The target is a DUF4926 domain-containing protein from Pseudomonas.

Target sequence: MALSKGDFIKLISADQAKIVLTDWINSREAAPGDIALVEEVYVGEDGQIVRLLCEYRPGFLEWRTVFYEAGLTYELLPSRADVTT

Starting antibody Fv, with its heavy (H:) and light (L:) chains each numbered sequentially: VH: QVQLVQSGGEVKKPGASVKVSCKASGYDFTKYYMSWVRQAPGQGLEWMGWINPNSGETNYEQKFQGRVTMTTDTSTGTAYMELRSLTSDDTAVYYCARHIKQSPGIPKPLAMLVWGQGTTVTVSS VL: DIQLTQSPDSLAVSLGERATINCKSSQSLFDKKLAQNMLAWYQQKPGQPPKLLIYWASNRQSGVPDRFSGSGSGTDFTLTISSLQAEDVAVYYCQQTFSTTLTFGGGTKVDIK

The two are predicted to dock like this:
């Protein structure tokens, strides 16, 4: 199913060819097991694009990467009220 | 930590050339476009061109075509900008700036996130 | 080339008041493939290199205070400082990233009234 703004996910796979950009100064590649919040969703000509706010440290969503959603497989997680952005 | 450190200021005579270096550290040098931007005293920012350190591909602003050469040395993580046939109009602070991480599917650089401290080049008789 | 025209050239704003800076592009900066307006905003304080504030017209860079916001689409863009602080005295530049040849606006100087 398509991701929506506010969804909380655990990445299973991330196709690095489907990255659009990463806006963090010490950026790293999104990887299996990463926890992320879907911060925004965009609909472009080549499909849905999602901006992910990702954990760098447990419980802290600190860095951003933007993907074509088709490049991601994930587990949809329940809300996490204790996560710091 | 991510850092761009530029070579020191230079004084040149008209007709000479200048080559400014920009030493990058703290990240994978080949994965990010690098731009050169200059700023004359009291003036705005002027984009000069970019280089893709992975491929060596360059794109220069039309005003600088034929006078500028941008190169990299990936073994040291250093970018270079050489400007030839200097005139007094070339007196400026010259910045290197690393772009946001590029996507292989986006064939152009995006915003400039990390900036060097600037190199003052003065061209006077 | 894409031309960017900023207005005003300068403004003076009382501390805690709103500052508004406009940037107009000679052509649309909306990229249909990405569904994004390809415009960035930079702050430059005296004697310092520029600092990225906003990319894609409205996306605030990490570490930038939330009093900075960007808006607009197509050809007309705005940077807003909702409550001006003393440390916000600077020159502000827009920049387009729609083309492979990048261009900056002419800059807007912001001072405290």
């Amino acid at each position: 199913m398509a991701l929506s703004k506010g969804d909380f996910i655990k990445l299973i796979s991330a196709d690095q060819a489907k990255i659009v950009l990463t806006d963090w100064i010490n950026s790293r590649e999104a990887a299996p097991g990463d926890i992320a919040l879907v911060e925004e969703v965009y609909v472009g000509e080549d499909g849905q694009i999602v901006r992910l706010l990702c954990e760098y440290r447990p419980g802290f969503l600190e860095w951003r990467t933007v993907f074509y959603e088709a490049g991601l497989t994930y587990e949809l997680l329940p809300s996490r009220a204790d996560v710091t952005t | 930590q991510v850092q761009l450190v530029q070579s020191g200021g230079e004084v040149k005579k008209p007709g000479a050339s200048v080559k400014v270096s920009c030493k990058a550290s703290g990240y994978d040098f080949t994965k990010y476009y690098m731009s050169w931007v200059r700023q004359a005293p009291g003036q705005g920012l002027e984009w000069m061109g970019w280089i893709n350190p992975n491929s060596g591909e360059t794109n220069y602003e039309q005003k600088f075509q034929g006078r500028v050469t941008m190169t990299t040395d990936t073994s040291t993580g250093t970018a270079y900008m050489e400007l030839r046939s200097l005139t007094s109009d070339d007196t400026a602070v010259y910045y290197c700036a690393r772009h946001i991480k590029q996507s292989p599917g986006i064939p152009k650089p995006l915003a400039m996130l990390v900036w060097g401290q600037g190199t003052t080049v003065t061209v006077s008789s | 080339d894409i031309q960017l025209t900023q207005s005003p050239d300068s403004l003076a704003v009382s501390l805690g008041e709103r500052a508004t800076i406009n940037c107009k592009s000679s052509q649309s900066l909306f990229d249909k493939k990405l569904a994004q307006n390809m415009l960035a905003w930079y702050q430059q304080k005296p004697g310092q290199p520029p600092k990225l504030l906003i990319y894609w017209a409205s996306n605030r860079q990490s570490g930038v205070p939330d009093r900075f916001s960007g808006s607009g689409s197509g050809t007309d863009f705005t940077l807003t400082i909702s409550s001006l602080q003393a440390e916000d005295v600077a020159v502000y530049y827009c920049q387009q990233t729609f083309s492979t040849t990048l261009t900056f606006g002419g800059g807007t100087k912001v001072d405290i009234k």

All structures and outcomes here are computed, so treat them as plausible predictions that no experiment has checked.

Which bin does H:Ser103Gly belong in: stronger binder, weaker binder or no change?

Result: Stronger binder, by prediction, and this candidate becomes the template, the design that further mutations build on. In CDR-H3, the serine hydrogen-bonds to the backbone of target Ile19. Glycine instead makes a backbone-to-backbone hydrogen bond with target Val20, while H:Pro104 settles against target Ala17. Shedding the side chain may help the loop fit.

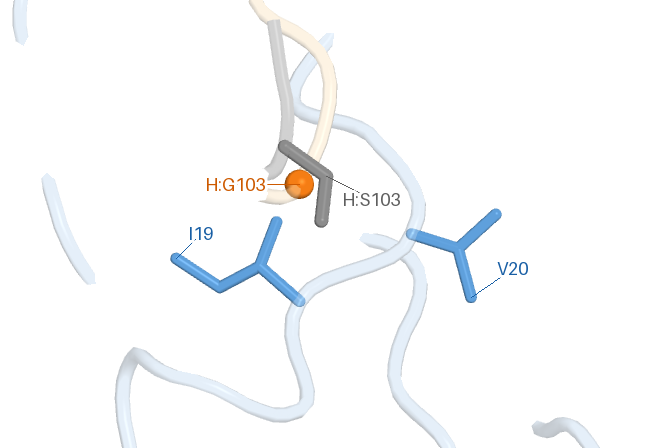
H:Ser103Gly beside target Ile19 and Val20, with the old residue in gray, the new in orange and the target in blue. Throughout, dashed lines are the polar contacts of just the one model drawn; the text counts only contacts that most of the models share.

Could you tell me whether L:Leu34Val tends to improve or spoil binding?

Result: It seems to do neither in the model, so leucine stays. This CDR-L1 leucine only grazes target Val20, Tyr42, Ile49 and Tyr68. Valine rests against target Ile49, but packing is lost between L:Lys33 and target Asp46, and between L:Asn59 and target Arg51. The changes may cancel out.

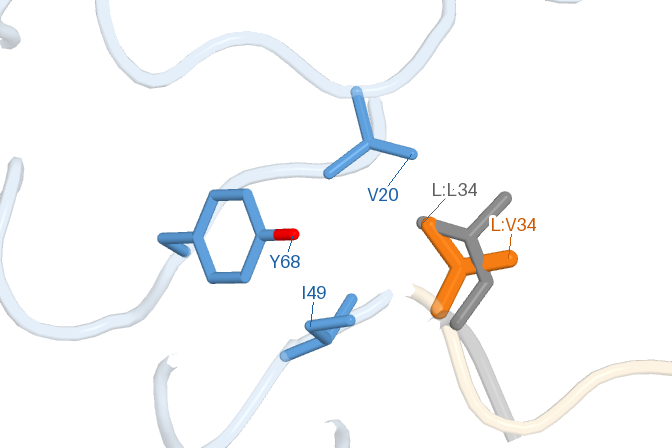
L:Leu34Val with target Val20, Ile49 and Tyr68.

Is binding diminished in the L:Gln61Thr candidate?

Result: No, predicted binding is about the same, and the template stands. The CDR-L2 glutamine hydrogen-bonds to the backbone of target Asp23, whereas threonine finds no lasting contact. That bond apparently adds little.

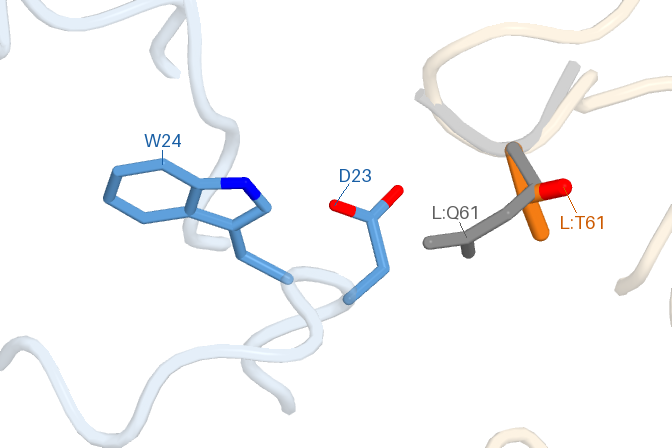
L:Gln61Thr near target Asp23 and Trp24.

I'm deciding whether to order H:Ile100Gly. Does it bind better or worse than the template?

Result: Worse; predicted binding drops, so isoleucine stays. From CDR-H3 it presses against target Leu21 and Asp23, while glycine hardly reaches Leu21. L:Ser62 gains a hydrogen bond to target Asp23, but the backbone bonds from H:Lys101 and H:Gly103 to target Thr22 and Val20 disappear, as does the contact of H:Leu113 with target Ile25. The isoleucine probably braces the loop.

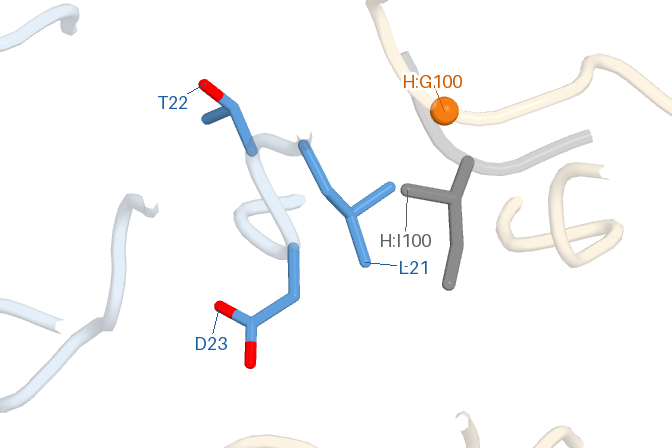
H:Ile100Gly with target Leu21, Thr22 and Asp23.

What does H:Gly103Asp do to binding?

Result: It severely impairs predicted binding and is dropped. Glycine pairs with the backbone of target Val20, but the aspartate candidate cannot be placed reliably, leaving no new contacts to read. A charged side chain may be hard to accommodate so close to the target's backbone.

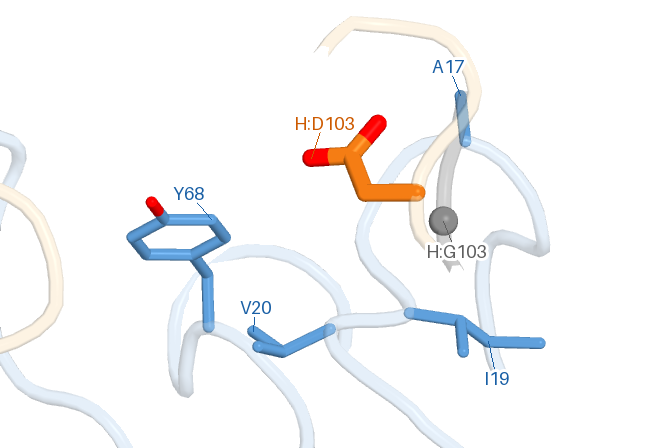
H:Gly103Asp with target Ala17, Ile19, Val20 and Tyr68.

Where would you sort L:Asn59Ile: stronger binder, weaker binder or no change?

Result: Stronger binder in the model, and the mutation joins the template. The CDR-L2 asparagine touches and hydrogen-bonds to target Arg51. Isoleucine gives up that bond but lies against both target Arg51 and Arg64, and the backbone of L:Arg60 gains a hydrogen bond to the latter. Arginine has a hydrocarbon stem, which may explain why a nonpolar neighbor suits it.

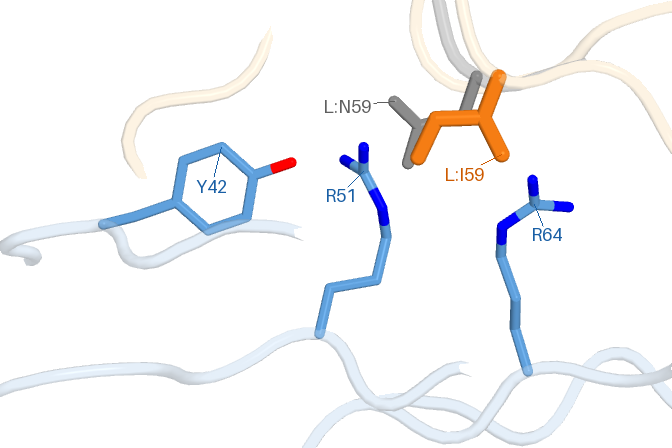
L:Asn59Ile among target Tyr42, Arg51 and Arg64.

Does the reversal H:Gly103Ser tend to improve or spoil binding?

Result: It tends to spoil modelled binding, so glycine remains. Serine keeps the backbone bond to target Val20 and adds a bond to the backbone of target Ile19, while H:Lys31 gains a salt bridge to target Glu29. However, H:Ile100, H:Lys101 and H:Pro104 lose their packing against target Asp23, Glu29 and Ala17, respectively. The Val20 bond alone therefore cannot explain glycine's advantage.

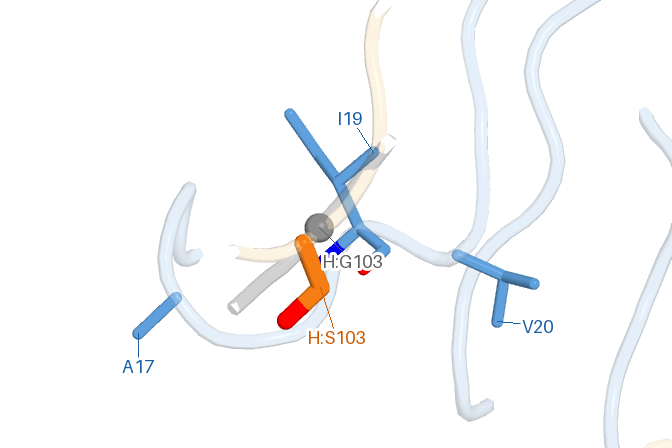
H:Gly103Ser beside target Ala17, Ile19 and Val20.

Does L:Tyr55Ser diminish binding?

Result: Yes, predicted binding is diminished, and tyrosine is kept. This framework residue lies against target Leu21 and Asp23 and hydrogen-bonds to the aspartate. Serine, probably too short, holds no stable contact. H:Ile100 and H:Lys101 also lose their packing against target Asp23 and Glu29.

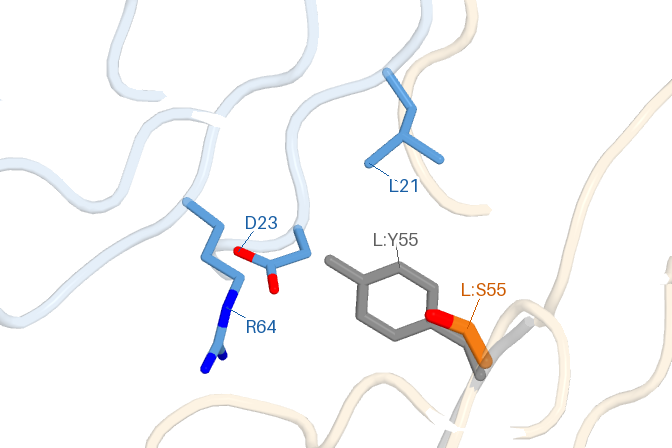
L:Tyr55Ser with target Leu21, Asp23 and Arg64.

If I order H:Leu110Phe, should I expect better or worse binding than the template's?

Result: Better; computed binding improves, and this candidate is the new template. The CDR-H3 leucine contacts only target Leu21, whereas phenylalanine covers both Val20 and Leu21. L:Leu34 now meets target Val20 too. The broad ring seems to fill out a hydrophobic cluster shared by both antibody chains.

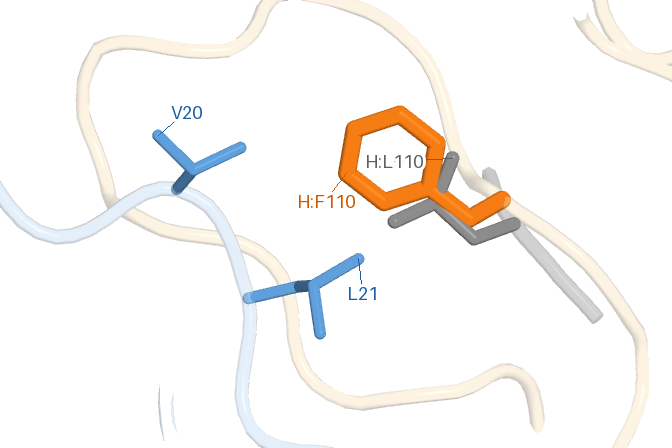
H:Leu110Phe next to target Val20 and Leu21.

How does H:Gln102Asn affect binding?

Result: It leaves predicted binding essentially unchanged and is not adopted. At this CDR-H3 position, both residues merely skim target Val20 and Leu21, so shortening the side chain probably puts little at stake.

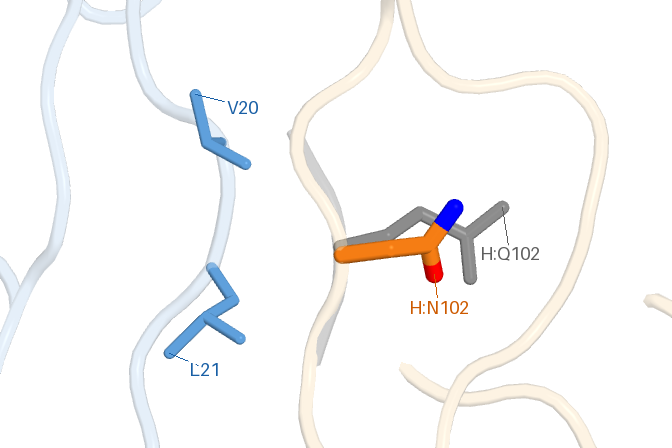
H:Gln102Asn near target Val20 and Leu21.

With H:Phe110 in place, which bin takes H:Gly103Ser: stronger, weaker or no change?

Result: Weaker, by prediction, so the template keeps glycine. Serine preserves the backbone bond to target Val20, touches target Ile19 and hydrogen-bonds to its backbone. These contacts do not explain the decline. Perhaps the loop prefers a shape that glycine adopts more easily.

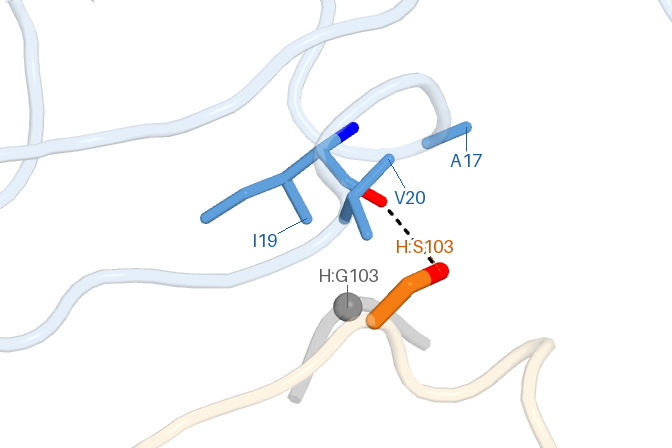
H:Gly103Ser with target Ala17, Ile19 and Val20.

Would you say L:Leu34Asn improves or spoils binding?

Result: It is predicted to spoil it and is set aside. Leucine sits against target Val20, while asparagine only brushes that residue and its surroundings. L:Ala35 and L:Gln36 gain interactions with target Tyr42, but H:Phe110 and L:Lys32 lose packing against target Val20 and Glu45. A polar amide seems a poor match for this oily patch.

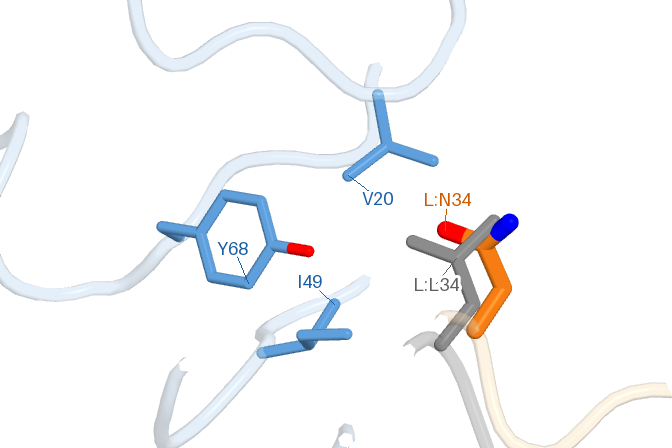
L:Leu34Asn among target Val20, Ile49 and Tyr68.

Is binding diminished by L:Gln61Ile?

Result: No, it is enhanced in the model, and the template takes the mutation. Glutamine's hydrogen bond to the backbone of target Asp23 goes, and isoleucine makes only glancing contact with target Asp23 and Arg64. Threonine lost the same bond without benefit, and the contacts offer no clear reason for this gain.

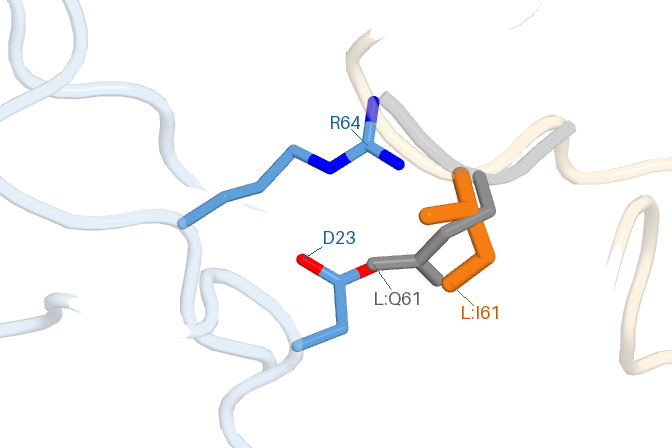
L:Gln61Ile near target Asp23 and Arg64.

Suppose I order L:Leu34Asn on this updated template. Does it bind better or worse?

Result: Worse; expected binding drops, and leucine stays. Its packing against target Val20 and Ile49 gives way to faint contacts, and L:Lys32 loses its backbone bond to target Glu45. New links from H:Tyr32 to target Ser27 and from H:Lys101 to target Glu29 apparently cannot compensate.

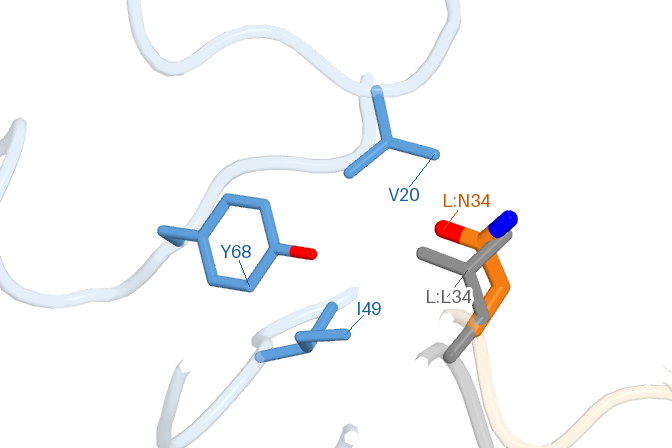
L:Leu34Asn beside target Val20, Ile49 and Tyr68.

What does H:Phe110Ser do to binding?

Result: It impairs modelled binding, so phenylalanine remains. The ring spans target Val20 and Leu21, while serine scarcely meets Leu21. Elsewhere, contacts shift both ways: H:Lys101 gains a salt bridge to target Glu29, for example, and L:Ser62 leaves target Trp24. Since phenylalanine beats both leucine and serine, hydrophobic coverage probably matters here.

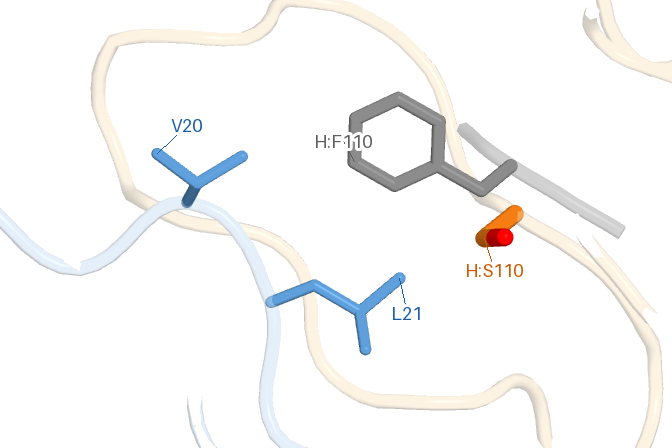
H:Phe110Ser with target Val20 and Leu21.

How should L:Tyr55Asn be sorted: stronger binder, weaker binder or no change?

Result: A much weaker binder, by prediction, and the template is unchanged. Asparagine loses tyrosine's packing and its hydrogen bond to target Asp23, keeping just a trace of contact with target Leu21. H:Ile100 also slips off target Asp23, and new salt bridges elsewhere do not rescue the candidate. As with serine, a small polar group seems unable to replace the ring.

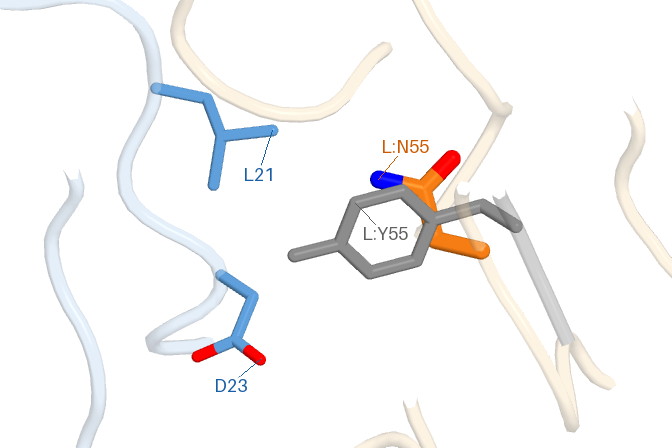
L:Tyr55Asn next to target Leu21 and Asp23.

Can you tell me whether H:Ile100Glu tends to improve or spoil binding?

Result: It spoils predicted binding badly, so isoleucine stays. Its packing against target Leu21 and Asp23 becomes marginal contact along target Leu21 to Trp24, and H:Phe110 loses target Val20. Two salt bridges appear elsewhere, but a negative charge near target Asp23 is probably costly, on top of the lost nonpolar contact.

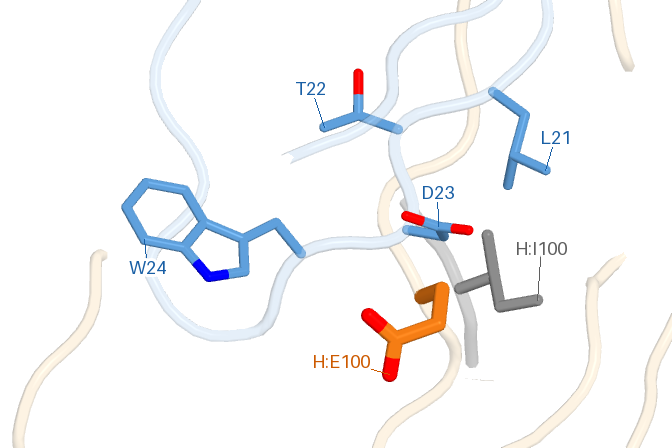
H:Ile100Glu with target Leu21, Thr22, Asp23 and Trp24.

The best design overall carries H:Ser103Gly, H:Leu110Phe, L:Asn59Ile and L:Gln61Ile, and its predicted binding is far better than the starting antibody's.

Final sequence: VH: QVQLVQSGGEVKKPGASVKVSCKASGYDFTKYYMSWVRQAPGQGLEWMGWINPNSGETNYEQKFQGRVTMTTDTSTGTAYMELRSLTSDDTAVYYCARHIKQGPGIPKPFAMLVWGQGTTVTVSS VL: DIQLTQSPDSLAVSLGERATINCKSSQSLFDKKLAQNMLAWYQQKPGQPPKLLIYWASIRISGVPDRFSGSGSGTDFTLTISSLQAEDVAVYYCQQTFSTTLTFGGGTKVDIK

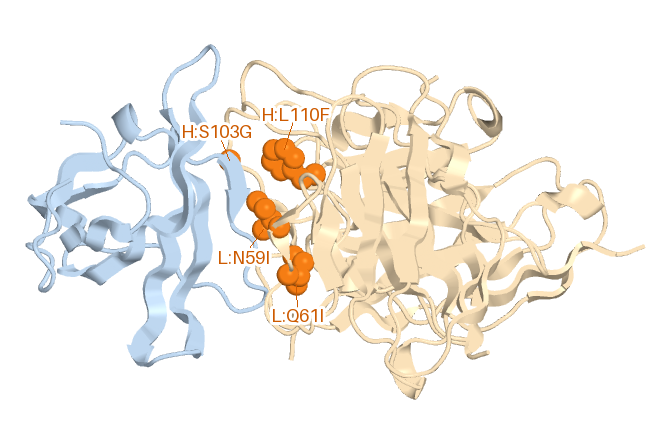
The final complex, with the target in pale blue, the binder in pale orange and the side chains changed from the start as orange spheres.

So what does this target want? The predictions favor a hydrophobic grip around target Val20 and Leu21: a large aromatic at H:110, a branched nonpolar side chain at H:100, and an aliphatic one at L:34, where valine does about as well as leucine. L:Tyr55 supplies both a ring for packing and a hydrogen bond to target Asp23. H:Ile106 and L:Trp56 also line this patch, though no candidate tests them.

Alongside that grip, CDR-H3 pairs its backbone with target Val20 and Thr22, and glycine is the favored residue at H:103. In CDR-L2, the predictions prefer isoleucine at L:59, against target Arg51, and at L:61, for reasons that remain unclear. H:102 tolerates either amide.

They argue against acidic residues at H:100 or H:103, glycine at H:100, serine at H:103, and small polar replacements at L:34, L:55 or H:110. In these candidates, extra hydrogen bonds and salt bridges around the edge do not make up for packing lost at the center.